Engineer: The target is a histidine-containing phosphotransfer protein from Acorus: MHKDTLNNIFAIISTGIRKGGSYNTTGRYMDNMQRQVANVRQDLFKQGYLDDQFLQLELLQDDVTPNFVEEVVASFFRDSPRLLSTIEHALQKSPLDFDRLDRFMHQFKGSSSSIGALRLKNESSLFREYCDECNVEGCLMSFQRVKREHAILRQKLDNYFQLLHQAGPA

The starting antibody Fv, numbered sequentially along each chain, is: VH: QVQLQQSGAELARPGASVKLSCKASGYNFNKGGISWVKQRTGQGLEWIGENVPKIGIAYHNEKFRGKATLTADKSSSTAYVQLSSLTSEDSAVYFCARGGGSIGLDYWGQGTLVTVSA VL: DVLMTQTPLSLPVSLGDQASISCRSSQSLLVGGGINFLEWYLQKPGQSPKLLIYKASDRFSGVPDRFSGSGSGTDFTLKISRVEAEDLGVYYCFQRLQLPKTFGGGTKLEIK

A model of the two together, with the target as the first chain:
């Protein structure tokens, strides 16, 4: 039964929105682990790593799909390294095929957007603008930022889900 | 016996605001979201946004940022949409619909006609 | 935004015919675990839309078994095995996986 996982996610969302409060309506103190998870989640949104698309995934999770958000995120990080490697190899060609680079990055941007990866979405868009301009230096610099943000987000979301599992039922 | 009862038709002038209501009954209001959907006469459906009473948030189609404000009152089990700075493009029927989880928009209100006329 | 393209825009039929309506999304609606967040709605003349199909293929409570949904990823189909008069109206597909949630343009099922 995965009802407890869904309730835990909603408690964490509600805690982050309330800001500053750590007591429920009965005056009972929220445990330290639940507060830590809520703070980590809030920071991911505040710092622009996640947008409302991530919240949409959380709202779609129910008893039938009890690990939905984590599974969607896991699929992204399982599949996206190959696409990044493809883009990296294409950037080693001379001359650059900007149409092909744009098509691959469009695909990566779409996948990033589907998990609410706001920083990745923004960097992917910038790369695509450089492709439209045929700007070699811009593409190379932007791609390095895409790789960096991809690695950072992976680490932050791995930490978040690990903490979420440790917090247990609310 | 889930029911969503919407407020009556509105006639407004350009530049005014209107606030439409959607009263829910027959289920726990905290157990689902309320979406708002616009339909101009003879045209298709357009999702405006959703209010999620359980967590006290609303989120919108970006197209309606600044035009539509979604609120809810848990004590009366009522969701609201306020449409501001009305123009003729806002003339439409506005539906509320319950949603949530894996099923979708399973119960709909009867719709509220908004007419914006100079 | 995810573009939802329905074909045909108008589908004239005789009562008792089979009808088939296509919906194509510009992005995949399939997520891990094999779930497609694609729904079908019917709006009869003068009425609110009503949910017919969710998860691409599951019939909502009370929907007759002559309605069936199929497809996955980006290509989806609604079939009506024997059209009845009460089935006439406009059919919409809807995706709610990606924000903003978007409807297809509609397919009007009407008598020849």
């Amino acid at each position: 039964m995965h009802k407890d996982t869904l309730n835990n996610i909603f408690a964490i969302i509600s805690t982050g929105i309330r800001k500053g409060g750590s007591y429920n309506t009965t005056g009972r103190y929220m445990d330290n682990m639940q507060r830590q998870v809520a703070n980590v989640r809030q920071d991911l949104f505040k710092q622009g790593y996640l947008d409302d698309q991530f919240l949409q995934l959380e709202l779609l999770q129910d008893d039938v799909t009890p690990n939905f958000v984590e599974e969607v995120v896991a699929s992204f990080f399982r599949d996206s390294p190959r696409l990044l490697s493809t883009i990296e190899h294409a950037l080693q060609k001379s001359p650059l095929d900007f149409d092909r680079l744009d098509r691959f990055m469009h695909q990566f941007k779409g996948s990033s957007s589907s998990i609410g990866a706001l920083r990745l979405k923004n960097e992917s868009s910038l790369f695509r603008e450089y492709c439209d301009e045929c700007n070699v230096e811009g593409c190379l610099m932007s791609f390095q930022r895409v790789k960096r943000e991809h690695a950072i987000l992976r680490q932050k979301l791995d930490n978040y889900f690990q903490l979420l599992h440790q917090a247990g039922p609310a | 016996q889930v029911q969503l009862q919407q407020s009556g038709a509105e006639l407004a002038r350009p530049g005014a605001s209107v606030k439409l209501s959607c009263k829910a009954s027959g289920y726990n209001f905290n157990k689902g979201g309320i979406s708002w959907v616009k339909q101009r006469t003879g045209q298709g459906l357009e999702w405006i946004g959703e209010n999620v009473p359980k967590i006290g948030i609303a989120y919108h189609n970006e197209k309606f940022r600044g035009k539509a404000t979604l609120t809810a009152d848990k004590s009366s089990s009522t969701a609201y949409v306020q449409l501001s700075s009305l123009t003729s493009e806002d003339s439409a029927v506005y539906f509320c619909a319950r949603g949530g989880g894996s099923i979708g928009l399973d119960y709909w209100g009867q719709g509220t006609l908004v007419t914006v006329s100079a | 935004d995810v573009l939802m393209t329905q074909t045909p825009l108008s589908l004239p039929v005789s009562l008792g015919d089979q009808a088939s309506i296509s919906c194509r999304s510009s992005q995949s609606l399939l997520v891990g675990g094999g779930i497609n967040f694609l729904e079908w709605y019917l709006q009869k003349p003068g009425q609110s839309p009503k949910l017919l199909i969710y998860k691409a293929s599951d019939r909502f409570s009370g929907v007759p078994d002559r309605f069936s949904g199929s497809g996955s990823g980006t290509d989806f189909t609604l079939k009506i095995s024997r059209v009845e008069a009460e089935d006439l109206g406009v059919y919409y597909c809807f995706q709610r996986l990606q924000l903003p949630k978007t409807f297809g343009g509609g397919t009007k099922l009407e008598i020849k």

Analyst: Every structure and outcome here is computed, and none comes from a binding measurement.

Engineer: What does VL R96→F + VL L99→N do?

Analyst: It is predicted to impair binding. F96 adds contact with target L60, but N99 gives up leucine's contact with target D52, and VH Y59 loses its hydrogen bond to target Q56. Those losses may outweigh the new nonpolar contact.

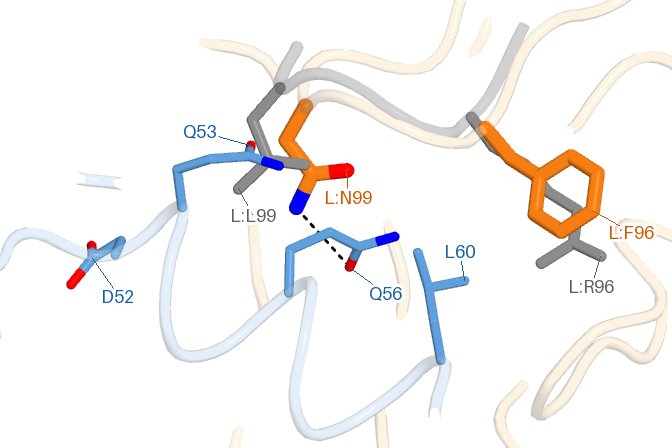
VL R96→F + VL L99→N with target D52, Q53, Q56 and L60, old side chains in gray, new in orange and target residues in blue. Throughout, dashed lines are the polar contacts of just the one model drawn; the description keeps to bonds found in a majority of the models.

Engineer: And VH S102→T + VL V31→S?

Analyst: This candidate is superior by the score and becomes the incumbent. T102 keeps both hydrogen bonds to target D62 and now also rests against it, plausibly through its extra methyl group. The smaller S31 retains target F68 but loses V72. Neither replacement can be credited alone.

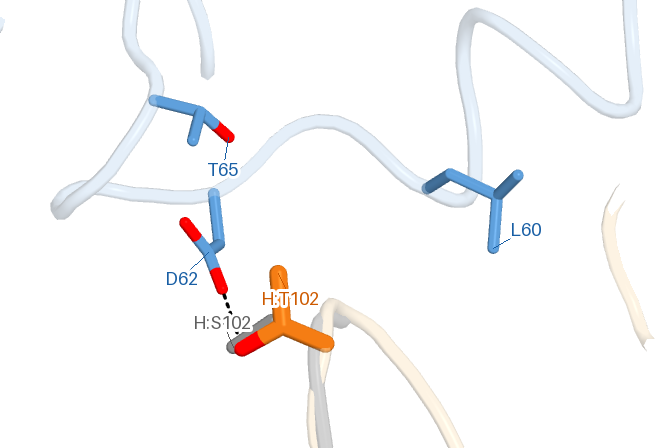
VH S102→T with target L60, D62 and T65.

Engineer: From there, what about VH G101→V + VL K101→L?

Analyst: Expected affinity drops sharply. The glycine grazes target L59, L60 and D62, and the lysine grazes Q56. After replacement the antibody sits differently, with V101 against target Y130, E137 and G138. The original site may lack room for valine.

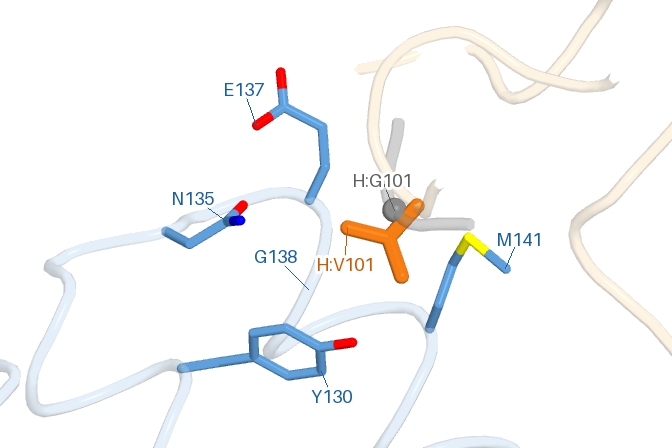
VH G101→V, designs superimposed, with target Y130, E137 and G138.

Engineer: How does VL L97→T + VL L99→T fare?

Analyst: It is far inferior by the score. Both leucines make backbone hydrogen bonds to target Q53, and L99 lies against target D52 and Q56. The candidate cannot be placed reliably; perhaps the shorter, beta-branched threonines disturb this part of CDR-L3.

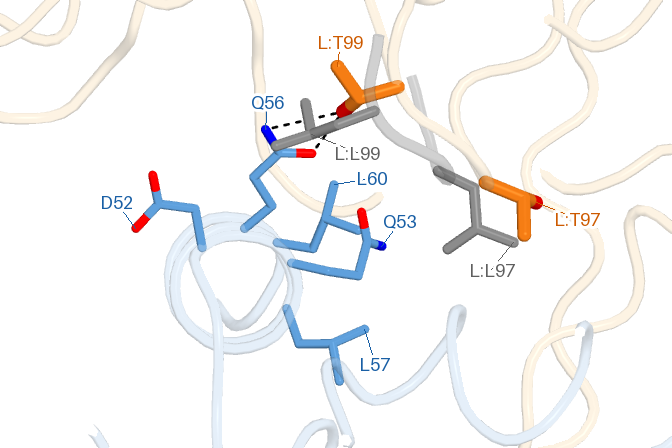
VL L97→T + VL L99→T with target D52, Q53 and Q56.

Engineer: What happens with VL G32→D + VL K101→R?

Analyst: The pair is predicted to impair binding severely. The original residues only brush the target, G32 at V72 and S75, K101 at Q56. No dependable arrangement emerges, so contacts cannot explain the loss.

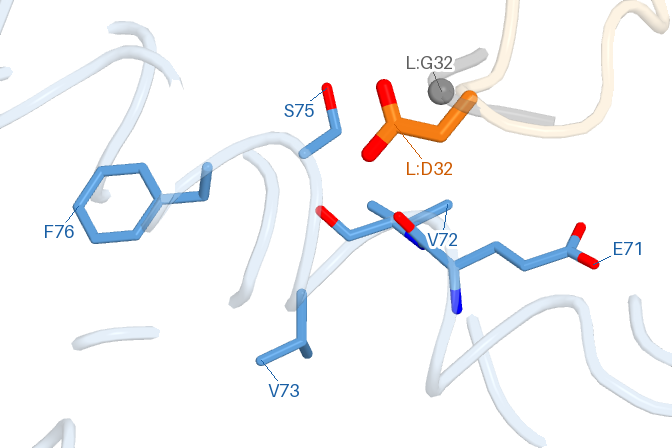
VL G32→D overlaid on the incumbent, with target E71, V72 and S75.

Engineer: And VL G33→E + VL L99→M?

Analyst: That is expected to reduce affinity greatly, and the placement is uncertain. G33 lies near target F68, E71 and V72, so glutamate might be repelled by E71. Methionine might also fit target D52 and Q56 less well than leucine.

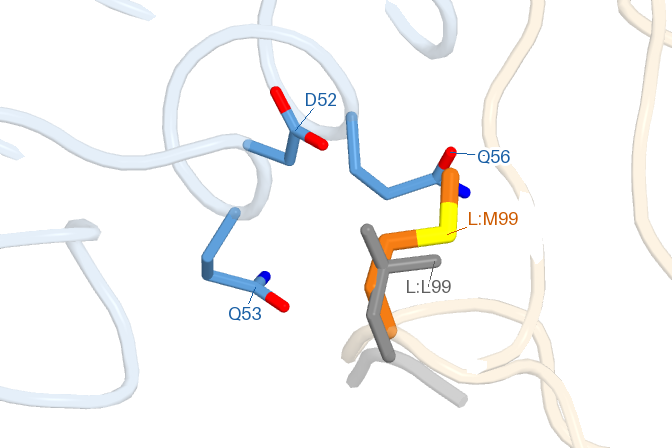
VL L99→M overlaid on the incumbent, with target D52, Q53 and Q56.

Engineer: What about VL G32→D + VL R96→S?

Analyst: By the score, it is much inferior. The antibody relocates, trading R96's backbone hydrogen bond to target Q56 for one from S96 to target R145. D32 forms a salt bridge with target K147 but sits near the like-charged E88. Both candidates carrying D32 fare badly, though neither isolates it.

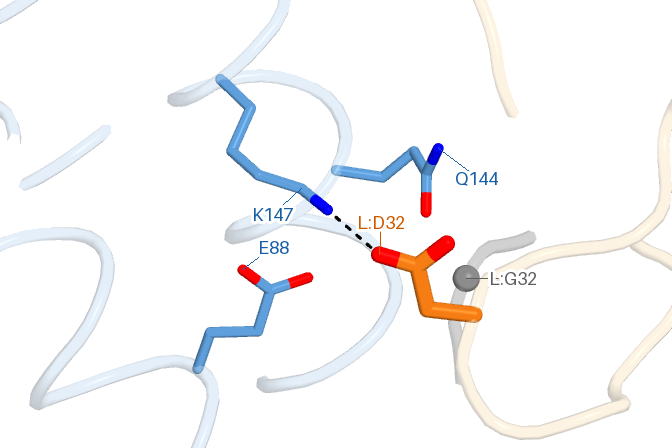
VL G32→D, designs superimposed, with target E88, Q144 and K147.

Engineer: How about VL L97→H + VL Q98→N?

Analyst: Predicted binding is heavily impaired. In the incumbent, L97 makes a backbone hydrogen bond to target Q53, while Q98 touches and hydrogen-bonds to target S114. Asparagine may be too short to reach, but there is no trustworthy complex to confirm that.

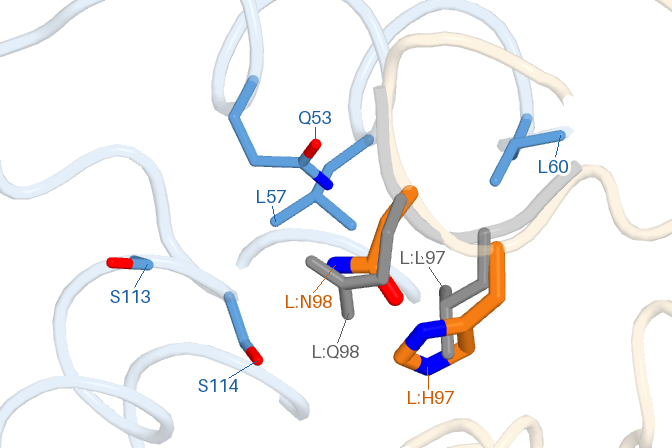
VL L97→H + VL Q98→N overlaid on the incumbent, with target Q53, L60 and S114.

Engineer: What comes of VL G32→L + VL R96→H?

Analyst: It is expected to enhance affinity, and both replacements carry forward. Where glycine hardly reaches the target, L32 settles against E71 and V72, while H96 preserves the backbone hydrogen bond to target Q56. VH Y59 gains contacts with target D52 and L55, although VH T102 loses both hydrogen bonds to target D62 and VL I35 leaves target T65. Leucine covering more helix surface is a plausible reason, but histidine may contribute too.

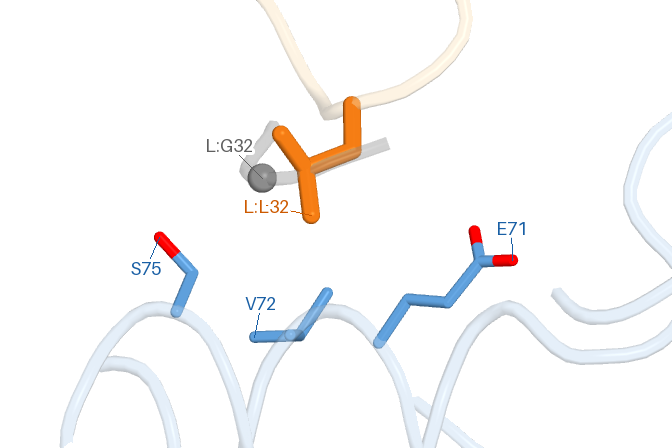
VL G32→L with target E71, V72 and S75.

Engineer: On that incumbent, what does VL F37→E + VL L97→V do?

Analyst: It is predicted to impair binding greatly, leaving no credible placement. F37 normally rests on target L60, a nonpolar partner that probably suits glutamate poorly. Valine may also disturb the backbone hydrogen bond from position 97 to target Q53.

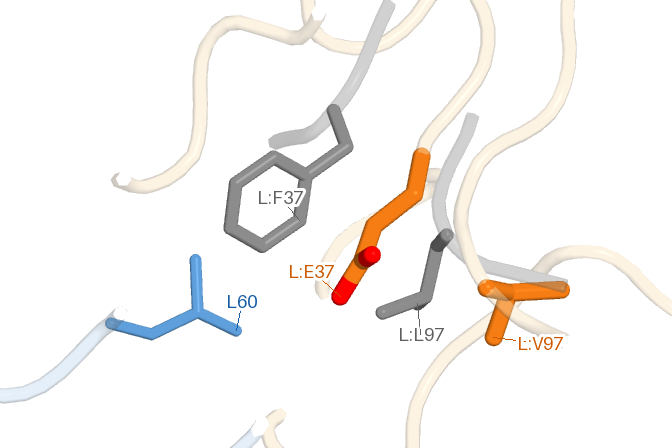
VL F37→E + VL L97→V with target L60.

Engineer: And VL Q98→H + VL K101→P?

Analyst: This candidate is far inferior by the score. H98 only skims target S114, where glutamine sits snugly, and P101 lacks lysine's faint contact with target Q56. VL F37 gains target F68. These modest shifts hardly explain so large a loss; proline may strain the loop.

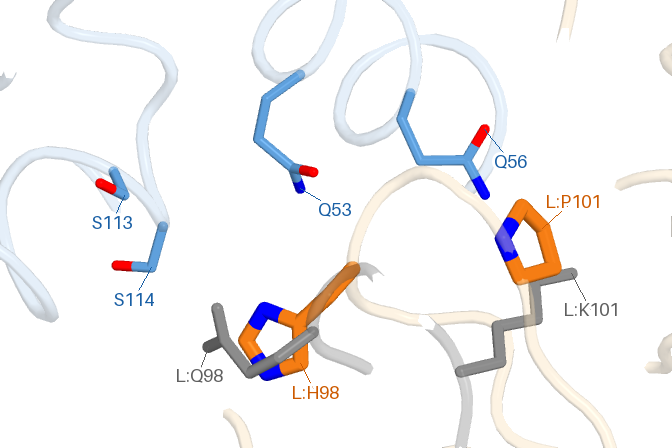
VL Q98→H + VL K101→P with target Q53, Q56, S113 and S114.

Engineer: What about VH G100→F + VL Q98→H?

Analyst: A large reduction in affinity is expected. The binding mode changes, with position 98 leaving target S114 to brush Q144. G100 lightly touches target L59, whereas F100 finds no consistent partner, so the ring may not fit the original site.

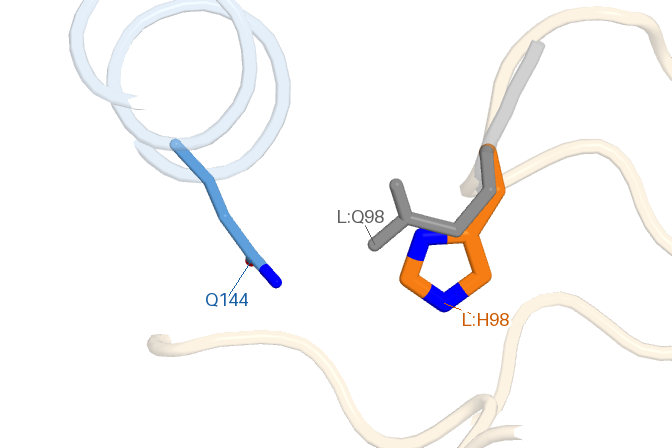
VL Q98→H, designs superimposed, with target Q144.

Engineer: How does VL F37→R + VL K101→P compare?

Analyst: It is markedly inferior by the score, and its position on the target is unresolved. Arginine, like glutamate earlier, puts a charge where phenylalanine meets target L60. Proline, replacing the lysine near target Q56, could also be responsible.

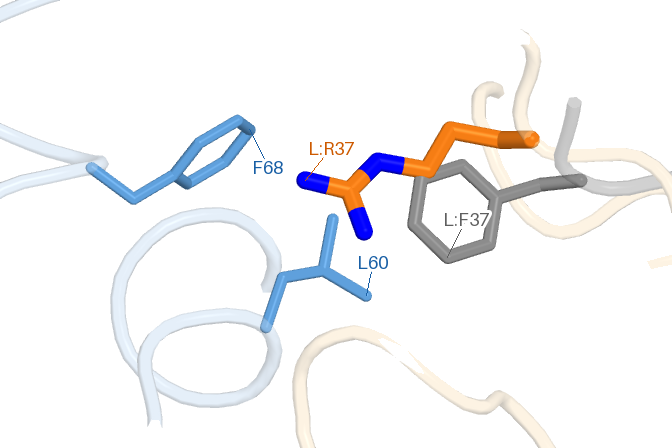
VL F37→R with target L60 and F68.

Engineer: And VH I57→T + VH T102→V?

Analyst: Predicted binding is essentially unchanged, so the incumbent stays. T57 reaches target L55 less well than isoleucine, while V102 leans on target D62 as threonine does. With the hydrogen bonds there already gone, a similar shape may suffice.

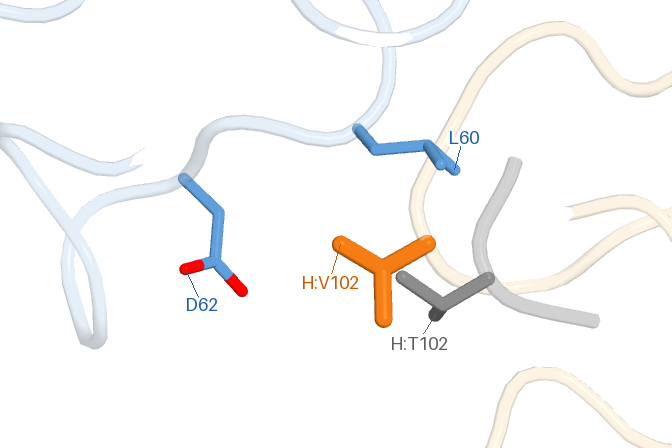
VH T102→V with target L60 and D62.

Engineer: What does VH T102→L + VL L97→Y give?

Analyst: It is expected to reduce affinity. L102 still contacts target D62, and Y97 keeps the backbone hydrogen bond to target Q53 while adding contact with L60. The contacts do not account for the decline.

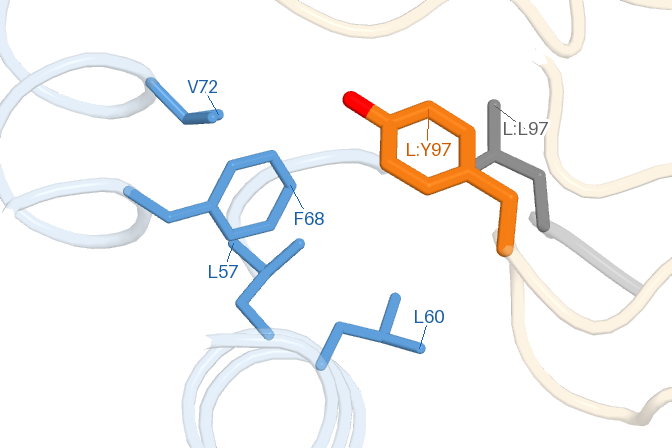
VL L97→Y with target L57, L60, F68 and V72.

Engineer: And VH G101→F + VL L99→E?

Analyst: The pair is predicted to impair binding severely, and no convincing complex results. Phenylalanine may crowd target L59 and L60, which glycine just touches. Glutamate would bring a negative charge to leucine's place beside target D52, inviting repulsion.

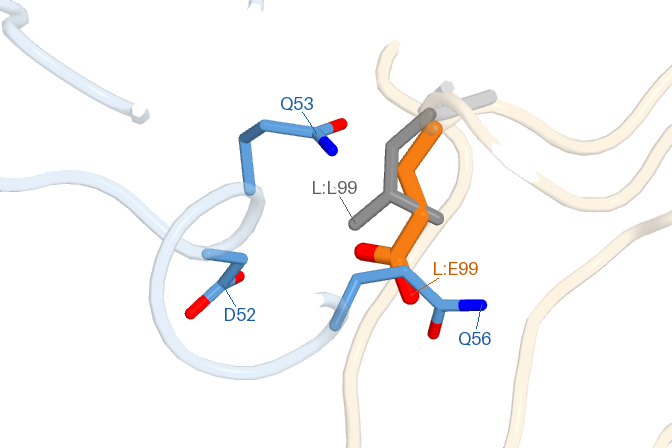
VL L99→E overlaid on the incumbent, with target D52, Q53 and Q56.

Engineer: Which design is best overall?

Analyst: The one carrying VH S102→T + VL V31→S + VL G32→L + VL R96→H. It is superior to the start by the score and has a confidently modelled interface: VH: QVQLQQSGAELARPGASVKLSCKASGYNFNKGGISWVKQRTGQGLEWIGENVPKIGIAYHNEKFRGKATLTADKSSSTAYVQLSSLTSEDSAVYFCARGGGTIGLDYWGQGTLVTVSA VL: DVLMTQTPLSLPVSLGDQASISCRSSQSLLSLGGINFLEWYLQKPGQSPKLLIYKASDRFSGVPDRFSGSGSGTDFTLKISRVEAEDLGVYYCFQHLQLPKTFGGGTKLEIK

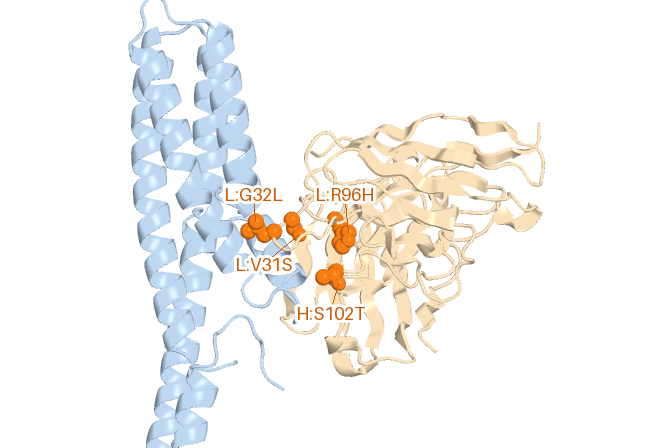
The whole final complex, target in pale blue and binder in pale orange, with side chains that differ from the start as orange spheres.

Engineer: So what does this target want from a binder?

Analyst: The predictions favor nonpolar coverage of its helices: VL L32 on target E71 and V72, VL F37 on target L60, and VH V52 on target L59. VH Y59 spans target D52, L55 and L59 while hydrogen-bonding to Q56. Small VL S31 suffices beside target F68, and there seems to be latitude for isoleucine or threonine at VH 57, and threonine or valine at VH 102.

In CDR-L3, they favor backbone hydrogen bonds from VL H96, L97 and L99 to target Q56 and Q53, with both leucines retained and VL Q98 against target S114. They disfavor bulk at VH G100 and G101, acidic residues at VL 32 and 33, charge at VL 37, and replacing VL K101. Because every candidate pairs two replacements, these preferences for single positions remain inferences.